The target is a bacterial cyclophilin-like domain-containing protein, and the starting design is a 90-residue helical minibinder.

Target sequence: MRISVSGNGKKILFDLNDSSAALDLYNQLPLTINVKNFSTNEKVFYPPESLNVKNTPMANAKKGTLAYYAPWADVVMFYDHFGKGSGLYELGEAVSGKELIESLSGIIEIEKVEK

Starting design: MSIVVQMLQSFVEKVQEEMSKRTLSDEITEVLNDIIRAVKRAVAHGGKFPPNALKHLKERIDKFNEITKTNTEDVEKVRELIRKLKKIIQ

Structure prediction before any mutation:
Amino acid sequence: MRISVSGNGKKILFDLNDSSAALDLYNQLPLTINVKNFSTNEKVFYPPESLNVKNTPMANAKKGTLAYYAPWADVVMFYDHFGKGSGLYELGEAVSGKELIESLSGIIEIEKVEK
Amino acid sequence: MSIVVQMLQSFVEKVQEEMSKRTLSDEITEVLNDIIRAVKRAVAHGGKFPPNALKHLKERIDKFNEITKTNTEDVEKVRELIRKLKKIIQ
């Protein structure tokens, strides 16, 4: 499964893993949604439905990691190192455009991509 | 900014400052980072915790208290900050 995240003239491609949570995100697409910056390493958005983390590996987050923070039900695009944390699950990784994540702002479009 | 948001923001800043002053075990560092992450989300959302987020935060606080109950001087200021956090979220 591949997705695109587009906003303010930028486009990032992520490959999703085969986890339950990644499939739940994929099945909610397309999304038009606000992205927010969090801390110094995260761009986050809140999918309309929470993701089921059954069979979903814990994240070890780095620049380009796509993750899900289950306690707050937000999807996280990492643009710097984080590592591991309780409640943080891996959904996939950027295959192009990871350097553009940090500058994402405002309304983004999240879409399925045919490989 | 509400008083609860200000108190939570102050907690994050003070815990991060105390962590930078000392060498903590990987286990303590991980639990403190989990607590900080949970509190930073609440700061971003007006000082409110959804039920699942609050439950998760309380479990991480309990873990911190468990793993540090035999440690005294290296973590005492952090323990004080955690006690204040518990009062804020009660």

Binder helix 2 lies across target Phe38, Tyr69 and Trp72 and forms salt bridges with target Glu42 and Asp74. The following loop and helix 3 cover target Pro71, Trp72 and Ser86. All structures and outcomes here are computed predictions, with no binding measured. Replaced residues always belong to the binder, and their contact partners to the target.

## Step 1: Arg60→Tyr

Arg60, in helix 3, rests against target Ser86. With tyrosine there, the design is predicted to be far worse than the start. No reliable pose emerges, so contacts cannot explain the loss.

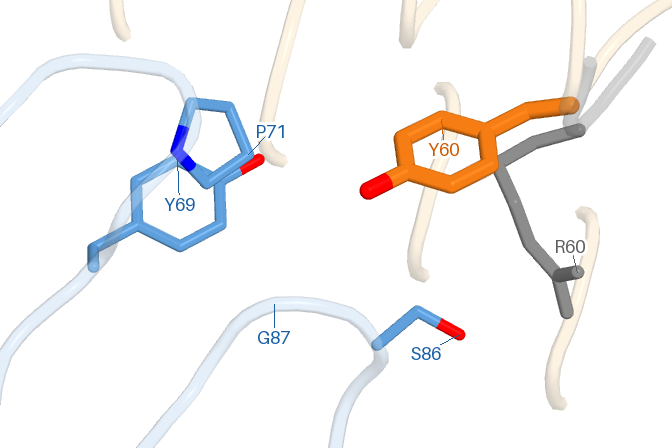
Arg60→Tyr near target Pro71 and Ser86, with the old side chain gray, the new one orange and target residues blue. In every panel, a dashed line is a polar contact in that particular model; only those that persist from model to model count as bonds in the text.

## Step 2: Arg41→Trp

Arg41, in helix 2, lies against target Phe38, Tyr69 and Trp72 and pairs with Glu42 and Asp74. In modelled binding, the tryptophan variant is impaired. The indole keeps the aromatic neighbours and reaches Val44 and Tyr46, but apparently offers no polar bond in exchange for the salt bridges.

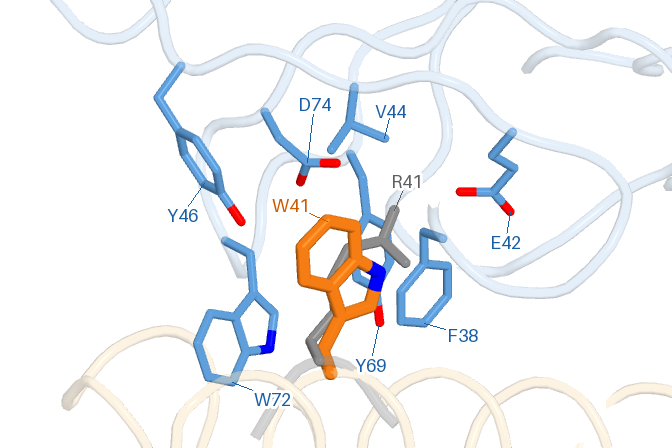
Arg41→Trp among target Phe38, Glu42, Trp72 and Asp74.

## Step 3: Lys40→Arg, Ala42→Leu, Phe49→Ile, Arg60→Gln

In helix 2, Lys40 touches target Phe38 and Ala42 touches Trp72. Loop residue Phe49 grazes Trp72, and Arg60 meets Ser86. Predicted affinity for the combination goes down. Leu42 and Ile49 both contact Trp72, but Arg40 has no stable partner and Gln60 only brushes Serine 86. No single replacement can be blamed.

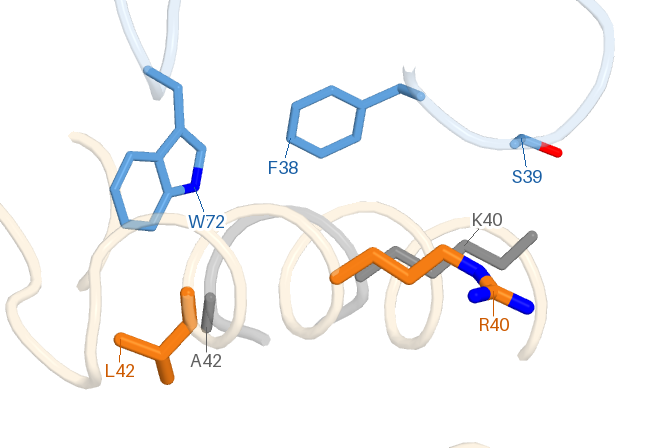
Ala42→Leu and Lys40→Arg with target Phe38, Ser39 and Trp72.

## Step 4: Ala38→Asn

Ala38, in helix 2, scarcely reaches target Tyr69 and Trp72. Were the binder to take on asparagine, the expected result would be a large improvement in binding. Asn38 hydrogen-bonds to both through its backbone and to Trp72 through its side chain, probably satisfying the polar groups on these rings. This becomes the running best.

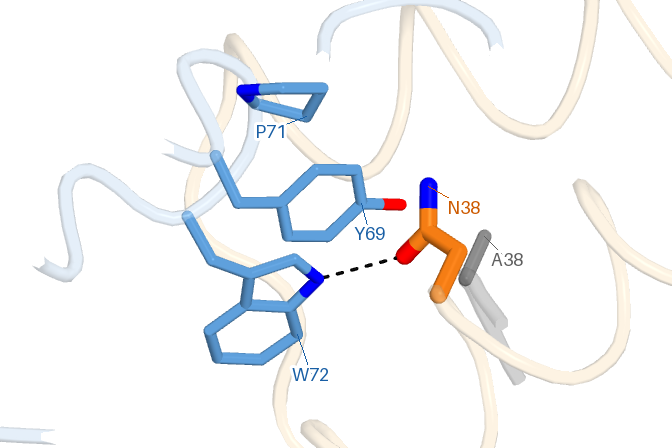
Ala38→Asn beside target Tyr69, Pro71 and Trp72.

## Step 5: Asp34→His, Ala42→Leu, Phe49→Tyr, Asn52→His

Asp34, in helix 2, hydrogen-bonds to the backbone of target Ser86. Ala42 and Phe49 lie against Trp72, and Asn52, in helix 3, skims Pro71. The prediction for this set: a far worse binder. Its placement on the target is too uncertain to reveal a cause.

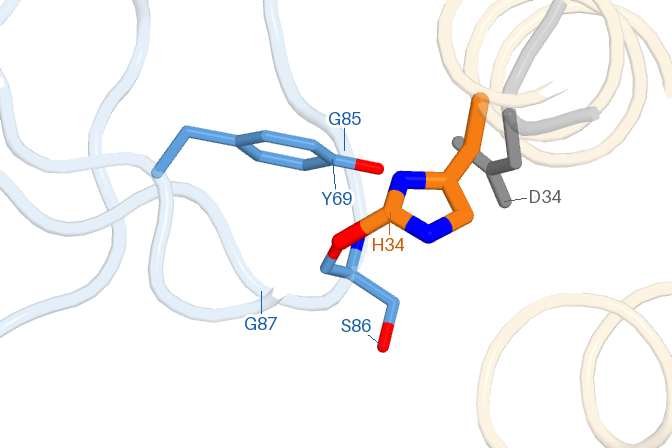
Asp34→His near target Gly85, Ser86 and Gly87.

## Step 6: Ala44→Arg

Ala44, in helix 2, touches target Phe38. In the arginine mutant, computed binding is roughly preserved. Arg44 keeps that contact and adds a hydrogen bond to the backbone of target Asn37, perhaps offset by the cost of ordering a flexible side chain. Alanine stays.

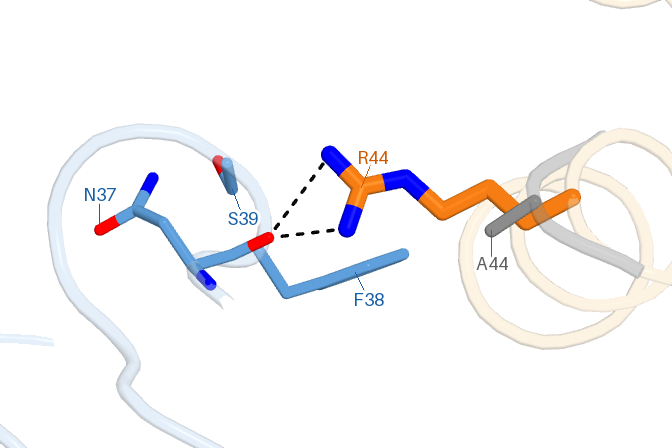
Ala44→Arg beside target Asn37, Phe38 and Ser39.

## Step 7: Arg37→Phe, Lys40→Tyr, Ala53→Val, His56→Ser

In helix 2, Arg37 pairs with target Glu42 and touches Tyr69 and Phe82, while Lys40 grazes Phe38 and Ser39. In helix 3, Ala53 touches Trp72 and shares a backbone hydrogen bond with Pro71, and His56 contacts Pro71 and bonds to Ser86. Against the running best, the variant is predicted to be far worse.

Phe37 gains hydrophobic neighbours in target Phe78 and Leu88, and Tyr40 meets Ser39. However, the salt bridge goes, Val53 and Ser56 lack their predecessors' hydrogen bonds, and binder Asp34 loses its bond to Ser86. The added packing seemingly cannot cover these polar losses.

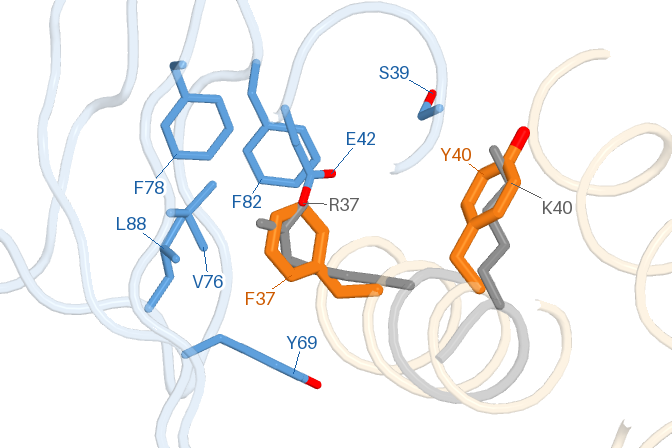
Arg37→Phe and Lys40→Tyr with target Ser39, Glu42, Tyr69 and Phe82.

## Step 8: Arg60→Lys

Arg60 sits against target Ser86, and lysine retains its charge. Binding-wise, the variant is predicted to be severely impaired. Lys60 hydrogen-bonds to Ser86 while binder His56 stops doing so. The two may compete, though that hardly explains so large a drop.

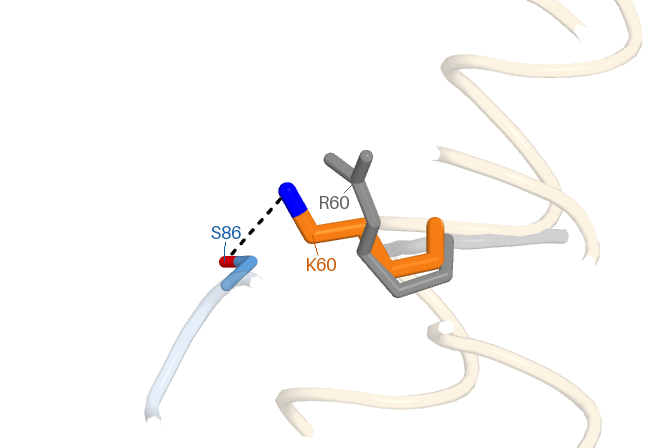
Arg60→Lys beside target Ser86.

## Step 9: Asp34→Asn, Asn38→Glu, Lys40→Arg, Arg60→Ala

Asp34 and Arg60 contact target Ser86, Asn38 bonds to Tyr69 and Trp72, and Lys40 brushes Phe38 and Ser39. Predicted affinity falls steeply. Asn34 keeps the Ser86 backbone bond and Arg40 bonds to Ser39, but Ala60 loses contact. Glu38 bonds to both rings through its side chain alone. Losing its backbone bonds may matter, though that effect is not isolated.

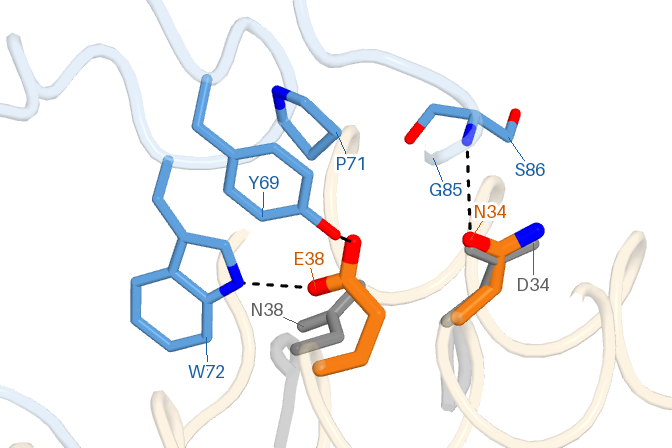
Asn38→Glu and Asp34→Asn with target Tyr69, Trp72 and Ser86.

## Step 10: Arg41→His

Arg41 bridges target Glu42 and Asp74 amid Phe38, Tyr69 and Trp72. Were histidine to take its place, the modelled result would be improved binding. His41 keeps the aromatic contacts and hydrogen-bonds to Asp74. A compact ring that retains a polar bond, unlike tryptophan, seems to suit this site even without salt bridges. His41 joins the running best.

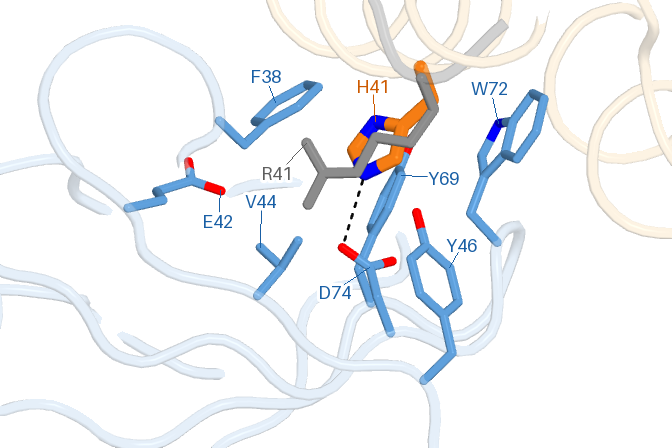
Arg41→His among target Phe38, Tyr69, Trp72 and Asp74.

## Step 11: Arg37→Glu, Lys40→Arg, Lys48→Ser, Phe49→His

Arg37 pairs with target Glu42, and Lys40 touches Phe38. In the loop, Lys48 skims Trp72 and Phe49 leans on it. The computed outcome: a much worse binder. Positions 40, 48 and 49 keep their contacts, but Glu37 puts a negative charge beside target Glu42, and binder Asn38 loses its hydrogen bonds. Repulsion plausibly contributes.

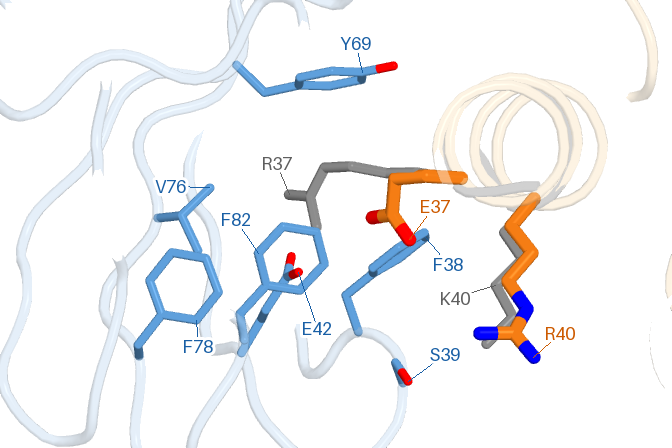
Arg37→Glu and Lys40→Arg with target Phe38, Glu42 and Phe82.

## Step 12: Ala42→Val

Ala42 lies against target Trp72. In the valine mutant, predicted binding is greatly diminished. Val42 still touches Trp72, but the Asp34 bond to Ser86, the Asn38 backbone bond to Trp72 and binder His45's packing against Tyr46 disappear. New contacts arise at target Lys84, suggesting that the branched side chain shifts helix 2.

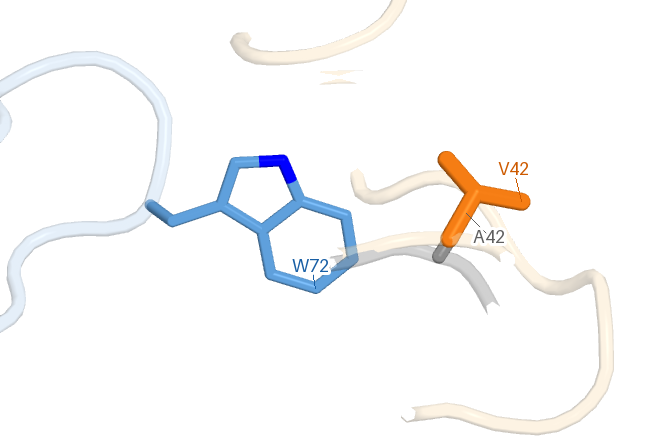
Ala42→Val against target Trp72.

## Step 13: Glu30→Gln, Arg37→Tyr, Lys40→Met, Arg79→Val

Glu30 (helix 2) and Arg79 (helix 4) have no lasting target contact. Arg37 meets target Glu42 and Tyr69, and Lys40 meets Phe38. Compared with the running best, the variant is predicted to be better.

Gln30 bonds to the Lys84 backbone, and Met40 covers Phe38 and Ser39. Tyr37 nestles among Phe38, Tyr69 and Phe82 while hydrogen-bonding to Glu42, which probably suits this aromatic, acidic patch. Val79 stays off the interface, and binder Asn38 gives up its Tyr69 bond. The gain belongs to the set, and all four are carried forward.

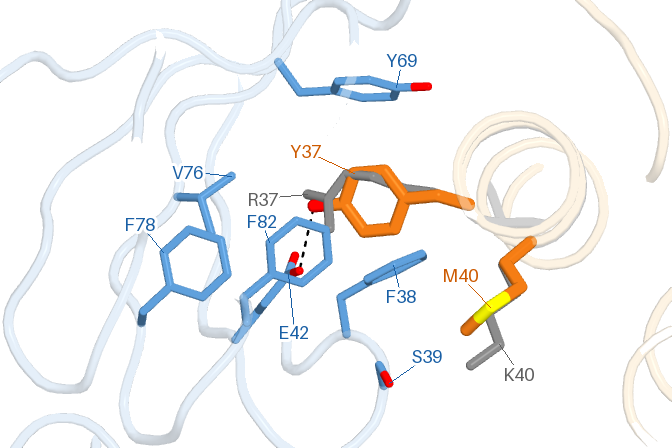
Arg37→Tyr and Lys40→Met with target Phe38, Ser39, Glu42 and Tyr69.

## Step 14: Met40→Tyr, Pro50→Ala, Asn52→Gln, Ala53→Met

Met40 covers target Phe38 and Ser39, and loop residue Pro50 touches Trp72. Asn52 grazes Pro71, while Ala53 bonds to it and contacts Trp72. Modelled binding for this variant is badly impaired. Without a dependable pose, the reason remains open.

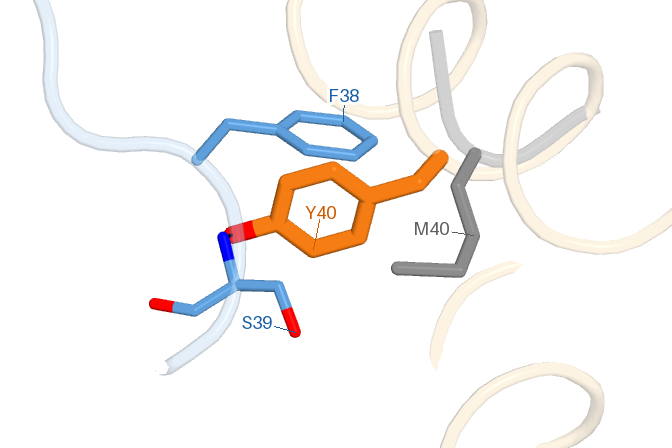
Met40→Tyr near target Phe38 and Ser39.

## Step 15: Ala53→Leu

Ala53 rests on target Trp72 and bonds backbone to backbone with Pro71. Predicted affinity for the leucine variant drops sharply. Leu53 keeps Trp72 but loses the bond, probably because its bulk holds the backbones apart.

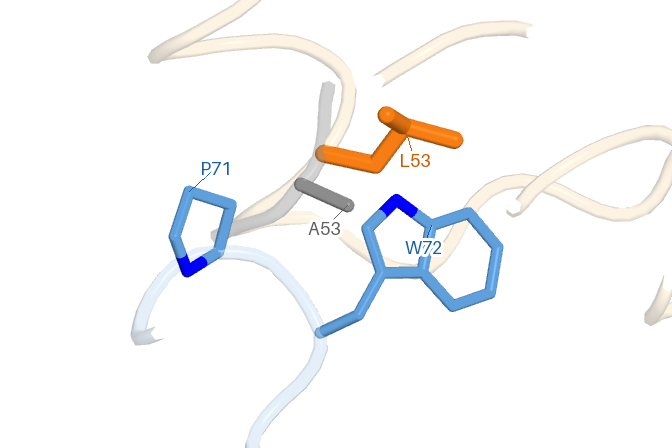
Ala53→Leu beside target Pro71 and Trp72.

## Step 16: Ala53→Ser

Ala53 again starts in contact with target Pro71 and Trp72. Were the binder to take on serine, little change in binding would be expected. Ser53 touches both and keeps the backbone bond, consistent with small size being what matters. The running best retains alanine.

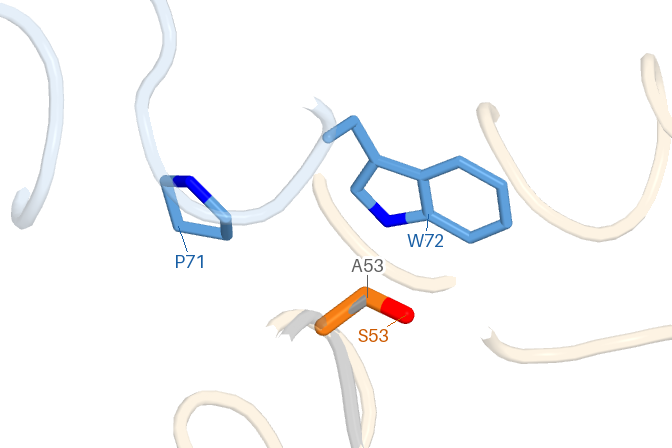
Ala53→Ser beside target Pro71 and Trp72.

## Step 17: Asp34→His, His41→Asn, Lys48→Arg, Asn52→Tyr

Asp34 bonds to target Ser86 and His41 to Asp74, while Lys48 and Asn52 lightly touch Trp72 and Pro71, respectively. The prediction: a far worse binder. Tyr52 gains packing against Ala70 and Pro71, and Arg48 changes little. His34 and Asn41 lack the old hydrogen bonds, and binder Gln30 loses its bond to Lys84, which together may explain the decline.

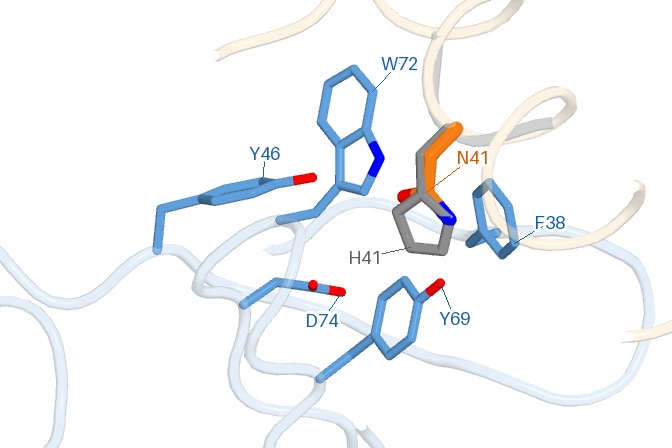
His41→Asn among target Phe38, Tyr69, Trp72 and Asp74.

## Step 18: Ala44→Lys

Ala44 contacts target Phe38. In the lysine mutant, modelled binding is essentially preserved. Lys44 makes the same contact, suggesting, as arginine does, that there is room for a long side chain. It is not carried forward.

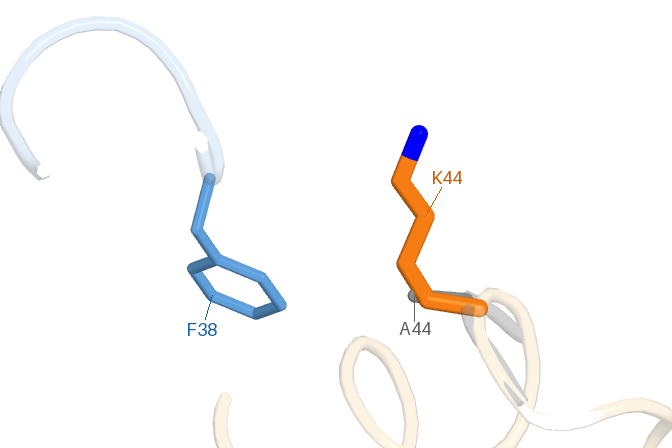
Ala44→Lys beside target Phe38.

## Step 19: Tyr37→Phe

Tyr37 lies against target Phe38, Glu42, Tyr69 and Phe82 and hydrogen-bonds to Glu42. Relative to the running best, the phenylalanine variant is predicted to be worse. The packing survives but the bond does not, pointing to a real contribution from the hydroxyl. Tyrosine stays.

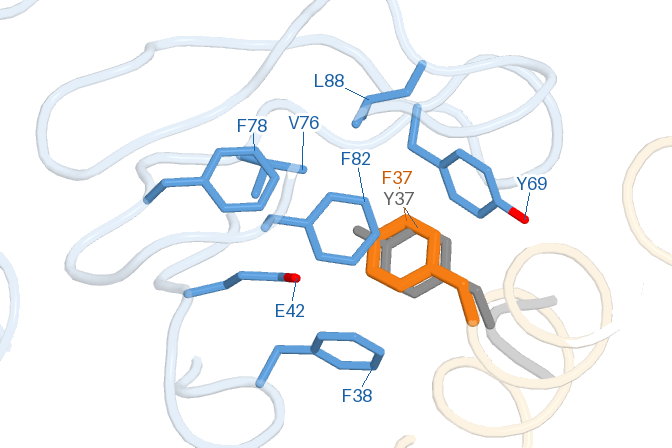
Tyr37→Phe among target Phe38, Glu42, Tyr69 and Phe82.

## The final design

The overall best comes from step 13 and is predicted to bind far better than the start. It carries Glu30→Gln, Arg37→Tyr, Ala38→Asn, Lys40→Met, Arg41→His and Arg79→Val.

Final sequence: MSIVVQMLQSFVEKVQEEMSKRTLSDEITQVLNDIIYNVMHAVAHGGKFPPNALKHLKERIDKFNEITKTNTEDVEKVVELIRKLKKIIQ

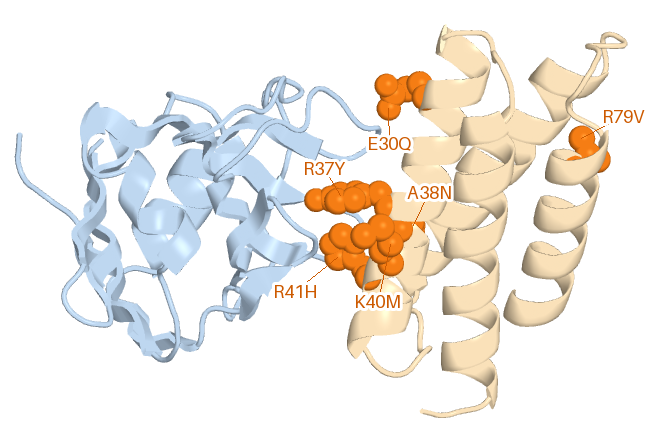
The final complex, with the target pale blue, the binder pale orange and side chains that differ from the start as orange spheres.

The predictions favor a helix 2 that packs against the target's aromatic residues while supplying hydrogen bonds: asparagine at 38 for target Trp72, histidine at 41 for Asp74, and tyrosine over phenylalanine at 37 for Glu42. Binder Gln30 and Met40 are supported only as part of a group. The predictions also favor keeping binder Asp34, His56 and Arg60 around target Ser86, though only Arg60 is tested alone.

Binder His45, Phe49 and Pro50 complete the packing around target Trp72. Beside that ring, small residues fare best, with alanine at 42 and alanine or serine at 53, whereas position 44 tolerates long basic side chains. The changes to avoid are bulk at 42 or 53, lysine or tyrosine at 60, probably negative charge at 37, and extra packing bought at the expense of polar bonds.